# Antibody Fv design against a DUF427 domain-containing protein

The target is a DUF427 domain-containing protein from Pseudomonadota.

Target sequence: MTHTAIWHGKVIAASDRTLEVGGYVYFPRESVQMELLTASARTADDLKCPHGVRFYDLADGGAVSKRAAWSYEAPQPAMKPVDHWIGFWEDVEIK

Starting Fv, with heavy (HC) and light (LC) chains each numbered sequentially: VH: QVQLVESGPGRVKPSQTLSLTCTVSGDSISDSYYEWNWIRQPAGKELEWIGRINPSGTTSYNPSLKSRVTISVDRSKNEFSLTLNSVTAADTAVYFCGRNHPFIPEGYWGQGTLVTVSS VL: AIQMTQSPSTLSASVGDRVTITCRASQDIGLLLAWYQQKPGKAPKLLIYDASNLYSGVPTRFSGSGSGTEFTLTISSLQPDDFASYYCQQYRRGYTFGRGTKVEIK

Structure prediction before any mutation:
Amino acid sequence: MTHTAIWHGKVIAASDRTLEVGGYVYFPRESVQMELLTASARTADDLKCPHGVRFYDLADGGAVSKRAAWSYEAPQPAMKPVDHWIGFWEDVEIK
Amino acid sequence: QVQLVESGPGRVKPSQTLSLTCTVSGDSISDSYYEWNWIRQPAGKELEWIGRINPSGTTSYNPSLKSRVTISVDRSKNEFSLTLNSVTAADTAVYFCGRNHPFIPEGYWGQGTLVTVSS
Amino acid sequence: AIQMTQSPSTLSASVGDRVTITCRASQDIGLLLAWYQQKPGKAPKLLIYDASNLYSGVPTRFSGSGSGTEFTLTISSLQPDDFASYYCQQYRRGYTFGRGTKVEIK
Repeated sequence: MTHTAIWHGKVIAASDRTLEVGGYVYFPRESVQMELLTASARTADDLKCPHGVRFYDLADGGAVSKRAAWSYEAPQPAMKPVDHWIGFWEDVEIK
Repeated sequence: QVQLVESGPGRVKPSQTLSLTCTVSGDSISDSYYEWNWIRQPAGKELEWIGRINPSGTTSYNPSLKSRVTISVDRSKNEFSLTLNSVTAADTAVYFCGRNHPFIPEGYWGQGTLVTVSS
Repeated sequence: AIQMTQSPSTLSASVGDRVTITCRASQDIGLLLAWYQQKPGKAPKLLIYDASNLYSGVPTRFSGSGSGTEFTLTISSLQPDDFASYYCQQYRRGYTFGRGTKVEIK
């Protein structure tokens, strides 16, 4: 599938190898501007995720969107297809 | 302990708008981990997912209902709501609200509220 | 939309019987399938997620298997509390439920 992730008018990911799972689009890590992502502090609920979820804050200059991206970094078999890929929500637009 | 309670009128006239609210206690609806769902079940029929809203306010709807459905959140009241426009008798059902992780169903559902569409 | 075909629609069984319920998806859903139990007038309760993972507090007589398009819920020895309706649900794309299987006393 072909998708583009746009955040505050900036393209932060683009790929023709995306996967849609559960209504969310996942981007291969190499297609994402990872320099804009900083790992969020883990919460108690994050630690309960059976797939090892890691949330990321998006930041560019003065703009910050907390926990706007995530990745499953220890997925069980059900989520293996998107292992270490990046999903977006919050103020990130997916086209 | 997480509890979800549906509230709203039990009867709605045809062509009018059905509006329901789910009040959440024991958890914050702003938690950037869970998403919040509406599901319905007509008498003797299968469950039908209506839609969901995530903590950011982004919605996803069942395509068969999308043209008539709005789900919204009121963070100050720790509530989320369902609006279904232009109802008919086919919209008579028990309506449930629920919480789940985006990819792992959760076992927290409200007890349901019956909405009857009749003149 | 992914359609879920659940069979049988009704099943008569006795306490102690082994019960098997099947669910077929119209498209490959991987392992993204849940099973629910519902009693009259109550909300559904989650039994199994990701096709085979037992939800917390669910008795071990319940088990799930399958992947792709074919899935099975098994109750190894039916108990009085198990007379209920059972639904599968896919969560690969949107959410779609099976039509249910009512397990009745024989």

All structures here are computed, and every statement about binding rests on a prediction rather than a measurement.

## HC D31N, HC S56T and LC R93K

This candidate is predicted to bind about as well as the starting design, which is kept. In CDR-H1, HC Asn31 replaces a like-charge approach to target Asp45 with a hydrogen bond. In CDR-H2, HC Thr56 still rests against target Glu90 but loses serine's hydrogen bond to its backbone. LC position 93 gives up a faint contact with target Glu20. These small changes may cancel.

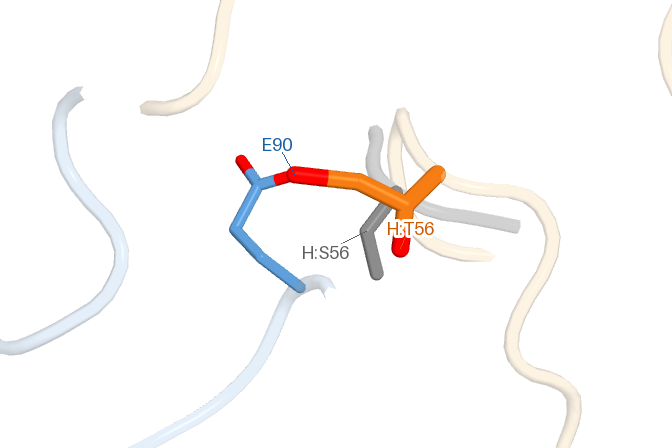
HC S56T beside target Glu90, with the old side chain gray, the new one orange and target residues blue. Here and below, any dashes link polar atoms that lie close in one sampled model; only those that persist from model to model count as bonds in the text.

## HC S56F, LC L31V and LC R92P

Predicted affinity is far lower than for the starting design, and no reliable complex emerges. Before mutation, HC Ser56 bonds to target Glu90, and LC Leu31 in CDR-L1 lies against target Pro77 and Ala78. LC Arg92 in CDR-L3 bonds to the backbone of target Glu20 and Gly22. Proline lacks a backbone NH and restricts the loop, so it could disrupt that pairing, although the other mutations may contribute.

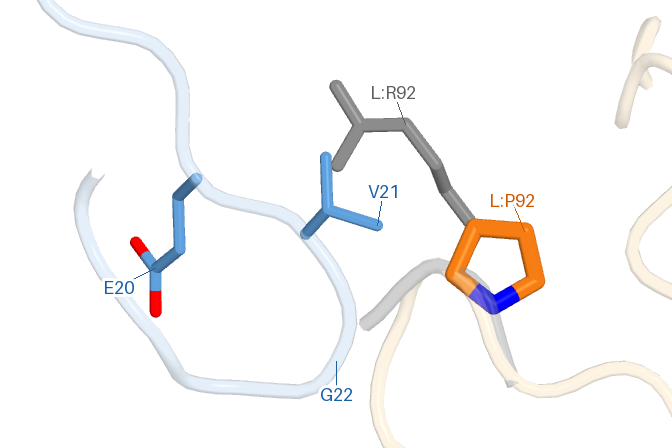
LC R92P with target Glu20, Val21 and Gly22.

## HC S32Y and LC L31N

The pair gives a large predicted loss, again without a dependable pose. HC Ser32 in CDR-H1 originally sits against target Arg67, where a rigid ring may be hard to fit. LC Asn31 puts a polar amide where leucine covers nonpolar target Pro77 and Ala78. Either could be responsible.

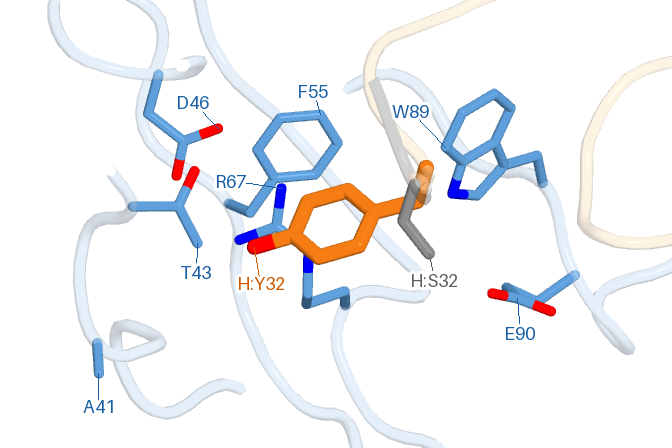
HC S32Y laid onto the earlier pose, near target residues including Phe55, Arg67, Trp89 and Glu90.

## HC Y33T and LC R92K

These mutations are expected to reduce affinity, so the starting design stays. HC Tyr33 in CDR-H1 lies against target Asp45, Cys49 and Phe55, whereas the smaller threonine offers only a hydrogen bond to target Arg67. LC Lys92 pairs with the backbone of target Gly22 and Gly23 but loses the bond to target Glu20. Hydrogen bonds gained elsewhere apparently cannot replace the ring's packing.

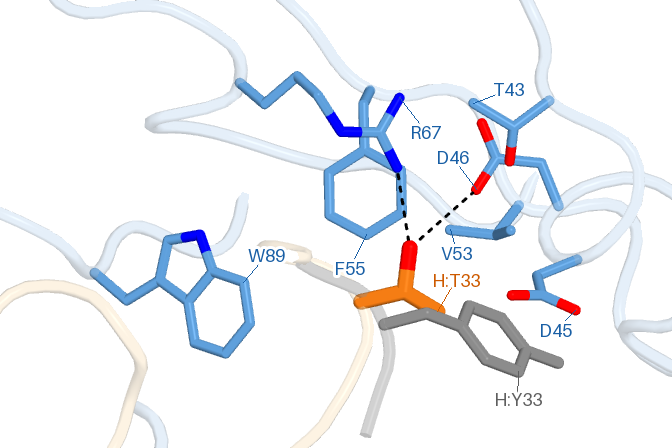
HC Y33T with target residues including Asp45, Phe55 and Arg67.

## HC S32R, HC N54R and HC S60R

The candidate is predicted to bind far more tightly and becomes the best design so far, carrying all three mutations forward. HC Arg32 goes beyond serine's contact with target Arg67, bonding to the backbone of target Lys66 and Arg67 and forming a salt bridge with target Glu90. In CDR-H2, HC Arg54 keeps asparagine's hydrogen bond to target Tyr24 but not its contact with target Trp89. HC position 60, previously unengaged, forms a salt bridge with target Glu20 and bonds to the backbone of target Gly23.

The pose shifts, taking HC Asp31 away from target Asp45 and bringing HC Tyr33 onto target Trp89. Long, positive side chains reaching the two glutamates plausibly outweigh the like charge of target Arg67, though no mutation is tested alone.

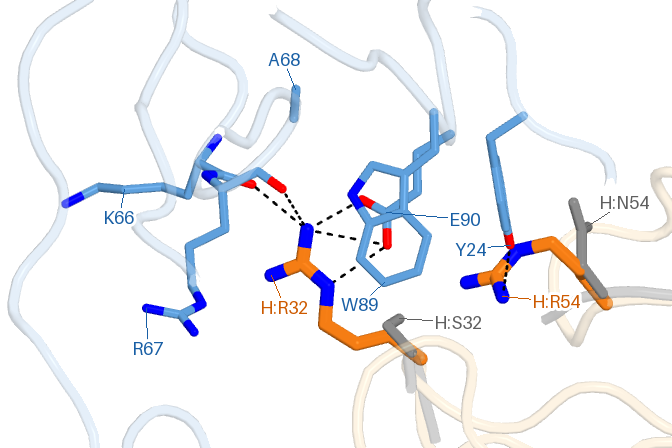
HC S32R and HC N54R, with the old binder laid onto the new pose, near target Tyr24, Lys66, Arg67 and Glu90.

## HC R54Y, HC P102W and LC Y91N

This set is inferior by the score to the triple-arginine design. In CDR-H3, HC Trp102 extends proline's contact with target Tyr24 to target Phe55, Trp70 and Trp89, but HC Phe103 leaves target Trp70 and Tyr72. HC Tyr54 and HC Glu35 no longer bond to target Tyr24, and LC Asn91 in CDR-L3 loses the backbone bond to target Gly22. The added packing seems not to repay the lost hydrogen bonds.

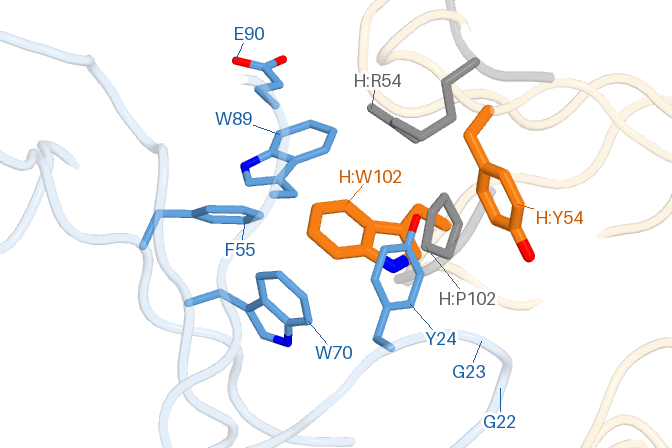
HC P102W and HC R54Y with target residues including Tyr24, Phe55, Trp70 and Trp89.

## HC Y33L, HC E35K, LC L31F and LC Y91F

Binding is predicted to be much weaker, and the complex cannot be modelled with confidence. HC Leu33 lacks the ring that meets target Phe55 and Trp89 and the hydroxyl suited to target Arg67. HC Lys35 reverses the charge of a CDR-H1 residue that bonds to target Tyr24. The LC mutations alter contacts with target Pro77, Ala78 and Gly22, so the cause cannot be narrowed down.

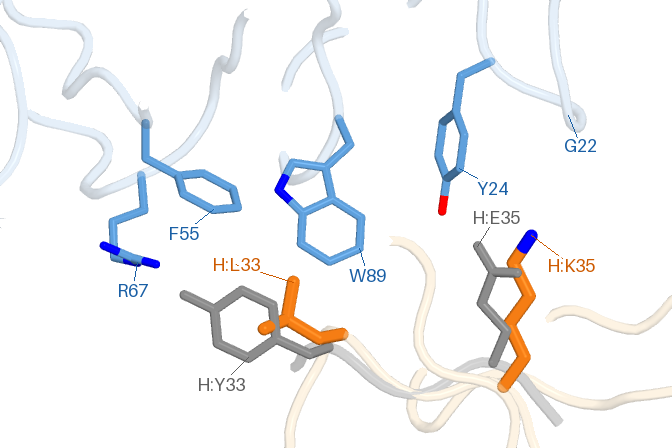
HC Y33L and HC E35K with target Gly22, Tyr24, Phe55, Arg67 and Trp89.

## HC R32T, HC I104P, LC Y91F and LC R92H

Together these bring a large predicted loss. HC Thr32 bonds to target Arg67 but cannot form the salt bridge with target Glu90. In CDR-H3, HC Pro104 touches target Pro50, where isoleucine lies against target Asp45 and Lys48. HC Asp31 is again near the like-charged target Asp45. Both LC positions keep their backbone bonds to target Gly22, which suggests that the HC changes matter more.

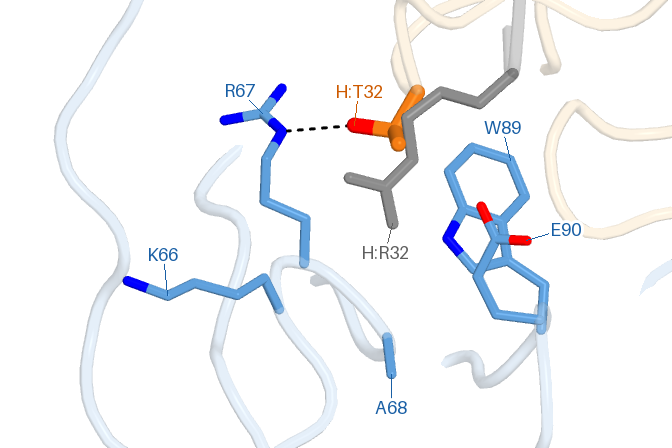
HC R32T with target Lys66, Arg67, Ala68, Trp89 and Glu90.

## HC R54K, LC L31P, LC Y91G and LC R92K

Predicted affinity is lower than for the best design so far. HC Lys54 preserves the hydrogen bond to target Tyr24, but LC Pro31 retains only target Ala78 of leucine's partners. LC Gly91 and LC Lys92 both lose their backbone bonds to target Gly22, perhaps because glycine loosens CDR-L3.

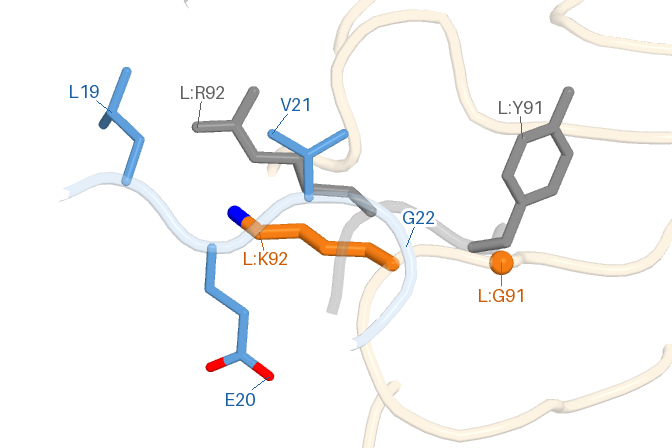
LC R92K and LC Y91G with target Leu19, Glu20, Val21 and Gly22.

## HC Y33R, HC R54V, LC L31M and LC R92V

The combination is predicted to bind more weakly. HC Arg33 gains a salt bridge with target Asp45 but gives up tyrosine's packing on target Phe55 and Trp89. HC Val54 touches target Trp89 and Glu90 and cannot bond to target Tyr24. LC Met31 keeps leucine's contacts, while LC Val92 loses the backbone bond to target Gly22. The new charge pair apparently falls short of covering these losses.

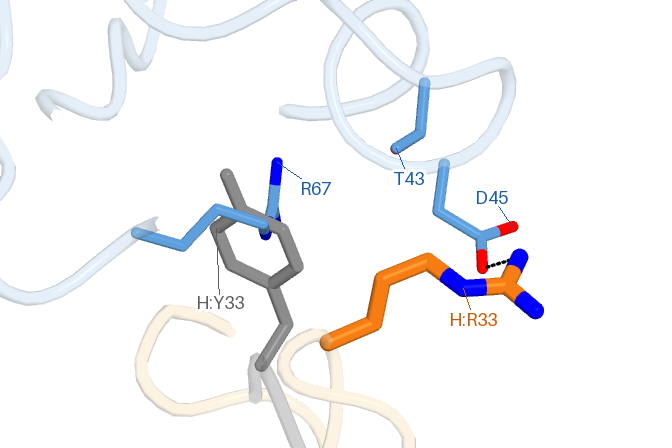
HC Y33R, with the old binder laid onto the new pose, near target Thr43, Asp45 and Arg67.

## HC S56T and LC L32I

This pair is superior by the score, and both mutations join the best design so far. In CDR-L1, LC Leu32 only grazes target Val21, Ala78 and Met79, whereas isoleucine settles against Val21 and Ala78. Its earlier branch point may fit this nonpolar patch better. HC Thr56 brushes target Glu90, where serine has no steady contact in this pose, and HC Arg54 gains a salt bridge with that glutamate. Either mutation could drive the gain.

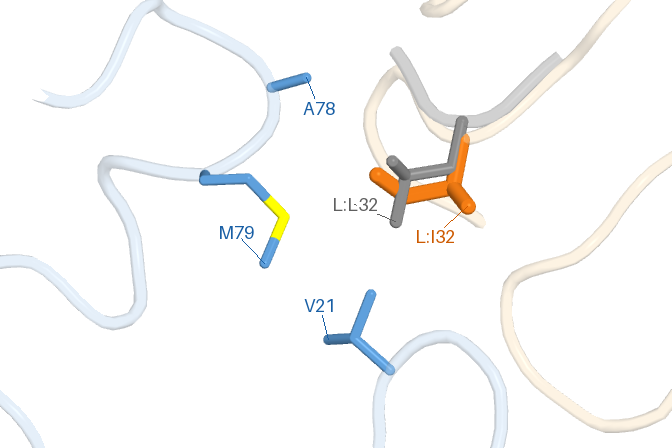
LC L32I with target Val21, Ala78 and Met79.

## HC P102V and LC Y95W

Predicted affinity is essentially unchanged, and neither mutation is adopted here. HC Val102 keeps proline's contact with target Tyr24 and adds target Trp89. LC position 95 in CDR-L3 has no steady target contact with either ring. HC Arg54 loses its salt bridge with target Glu90, which may offset the extra packing.

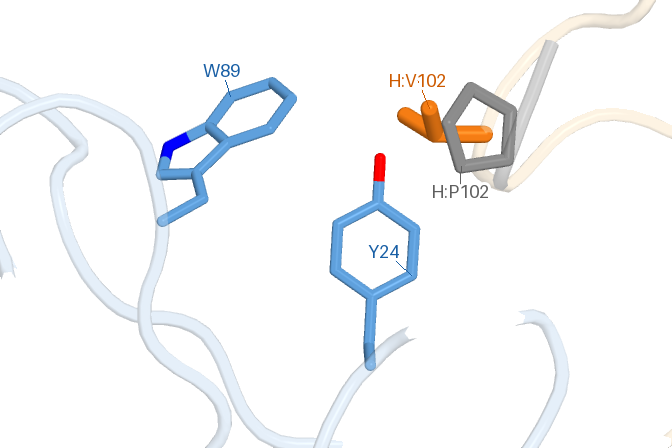
HC P102V with target Tyr24 and Trp89.

## HC D31N, HC P55A and HC P102V

The score puts this candidate level with the best design so far, which stays. HC positions 31 and 55 make no steady target contact before or after. HC Val102 trades target Tyr24 for Trp89, and HC Phe103 moves from target Trp70, Tyr72 and Trp89 toward Asp45 and Asp46. The contacts do not explain why this shift costs nothing overall.

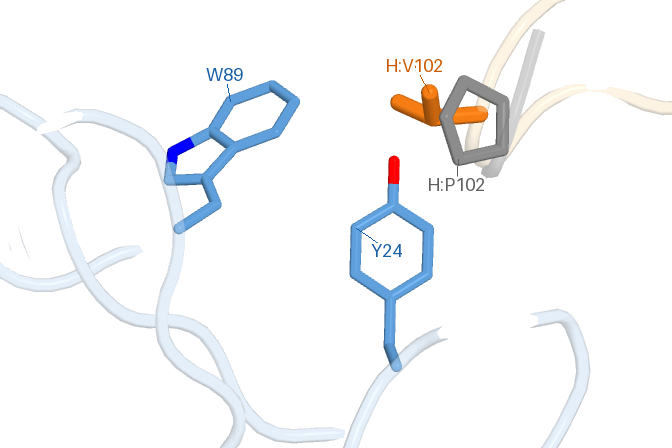
HC P102V beside target Tyr24 and Trp89.

## HC P102Y, LC D50E and LC N53E

The result is a predicted loss. HC Tyr102 leaves target Tyr24 for Phe55, Tyr72 and Trp89, while HC Phe103 loses target Val53, Phe55 and Trp70. As with tryptophan, a large ring at HC 102 may compete with its neighbor. In CDR-L2, LC Glu50 preserves the contacts with target His51 and Ala78, but LC Glu53 loses asparagine's hydrogen bond to target Gln76.

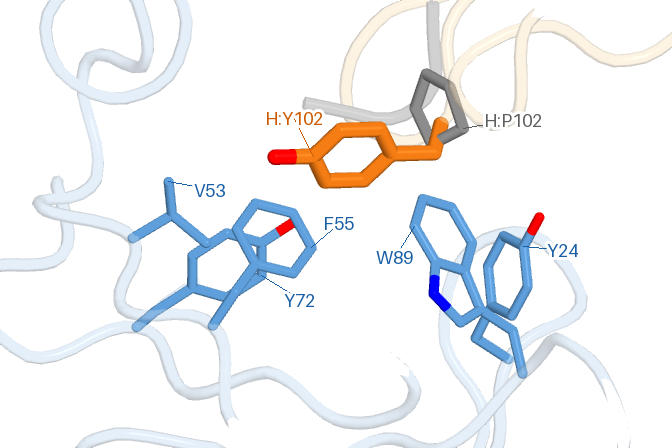
HC P102Y with target Tyr24, Val53, Phe55, Tyr72 and Trp89.

## HC R52L, HC I104D and LC R93I

These mutations are expected to reduce affinity sharply. HC Asp104 still touches target Lys48 but loses isoleucine's contact with target Asp45, whose negative charge may repel it. HC Leu52 in CDR-H2 drops slight contacts with target Gly23 and Tyr24. LC Ile93 still grazes target Glu20 but has no positive charge to complement it.

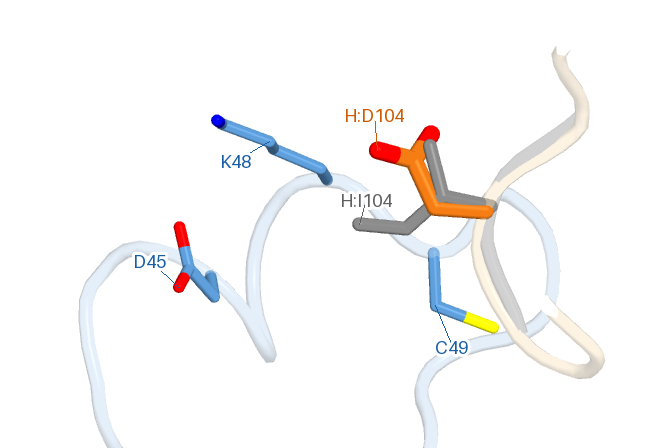
HC I104D with target Asp45, Lys48 and Cys49.

## HC Y33L and HC I104E

This candidate is far inferior by the score. HC Leu33 touches target Asp45 in place of tyrosine's partners, target Phe55, Arg67 and Trp89. HC Glu104 leaves target Asp45 and Lys48 and only skims Pro50, while HC Phe103 loses target Cys49, Val53 and Phe55. Acid at HC 104 again looks unsuitable, but the missing ring at HC 33 may matter as much.

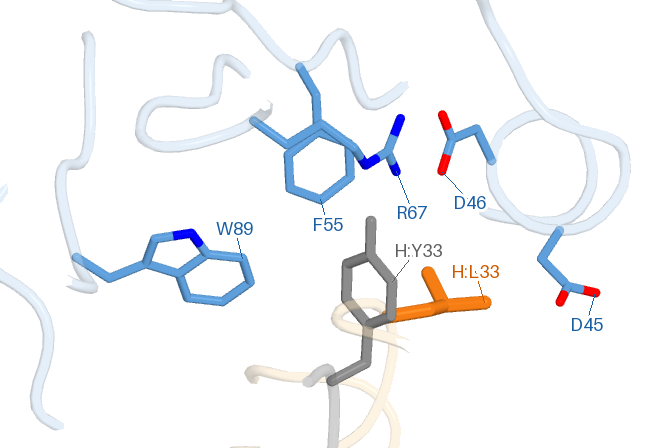
HC Y33L with target Asp45, Asp46, Phe55, Arg67 and Trp89.

## HC P102V, HC G107E, LC G30L and LC Y95W

The set is expected to enhance affinity, and all four mutations enter the best design so far. LC Leu30 in CDR-L1 reaches target Pro81, a nonpolar contact that glycine does not make. HC Val102 again adds target Trp89 to Tyr24. Neither HC position 107 in CDR-H3 nor LC position 95 has a steady target contact before or after.

HC P102V with LC Y95W is neutral on the same background, which points to the other two mutations. LC Leu30 is the likelier contributor, though an indirect effect of HC Glu107 remains possible.

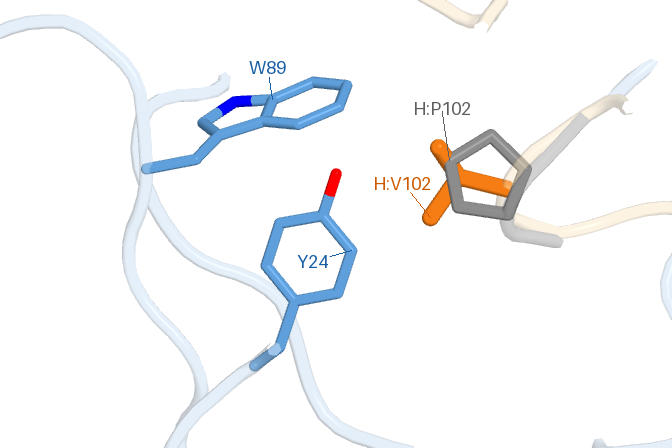
HC P102V shown with target Tyr24 and Trp89.

## LC L30I and LC R92K

Predicted binding is about the same, so these mutations are not kept. LC Ile30 meets target Pro81 just as leucine does, suggesting that either branched side chain serves. LC Lys92 keeps the backbone bond to target Gly22 and loses those to Glu20 and Gly23 at no evident cost.

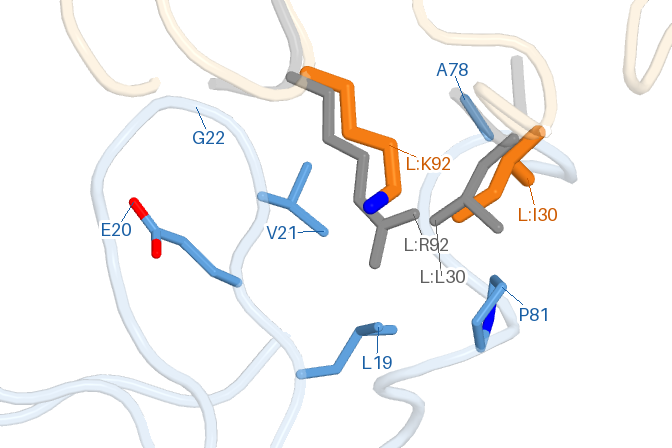
LC R92K and LC L30I with target residues including Glu20, Gly22 and Pro81.

## Overall best design

The best design carries HC S32R, N54R, S56T, S60R, P102V and G107E, with LC G30L, L32I and Y95W. It is predicted to bind far more tightly than the start, and its interface is modelled with confidence.

Final Fv: VH: QVQLVESGPGRVKPSQTLSLTCTVSGDSISDRYYEWNWIRQPAGKELEWIGRIRPTGTTRYNPSLKSRVTISVDRSKNEFSLTLNSVTAADTAVYFCGRNHVFIPEEYWGQGTLVTVSS VL: AIQMTQSPSTLSASVGDRVTITCRASQDILLILAWYQQKPGKAPKLLIYDASNLYSGVPTRFSGSGSGTEFTLTISSLQPDDFASYYCQQYRRGWTFGRGTKVEIK

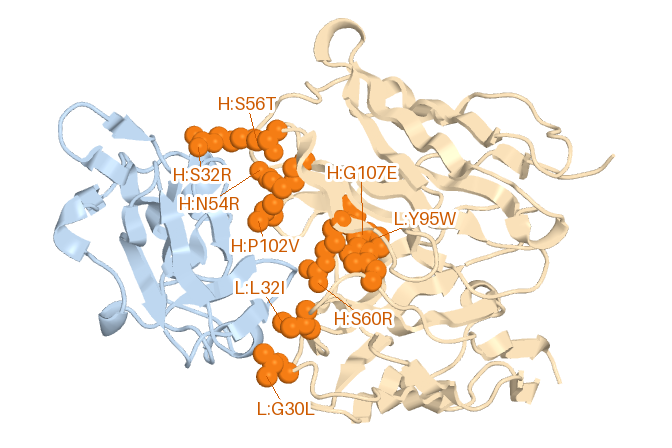
The final complex, with the target pale blue, the binder pale orange and side chains that differ from the start as orange spheres.

## What the predictions favor

The predictions favor long, positive side chains facing the target's glutamates: HC Arg32 at Glu90, and HC Arg60 and LC Arg93 at Glu20. Target Tyr24 takes hydrogen bonds from HC Glu35 and HC Arg54. LC 92, as arginine or lysine, pairs with the backbone of target Gly22.

The target's aromatic surface around Phe55, Trp70, Tyr72 and Trp89 is covered by HC Tyr33 and HC Phe103, with a compact valine or proline at HC 102. Branched nonpolar residues suit HC 104, against target Asp45 and Lys48, and LC 30 to 32, against target Val21, Pro77, Ala78 and Pro81.

The predictions disfavor replacing HC Tyr33, large rings at HC 102, acid or proline at HC 104, and changes that break the CDR-L3 backbone pairing. Every candidate combines mutations, so these preferences are inferred from recurring patterns.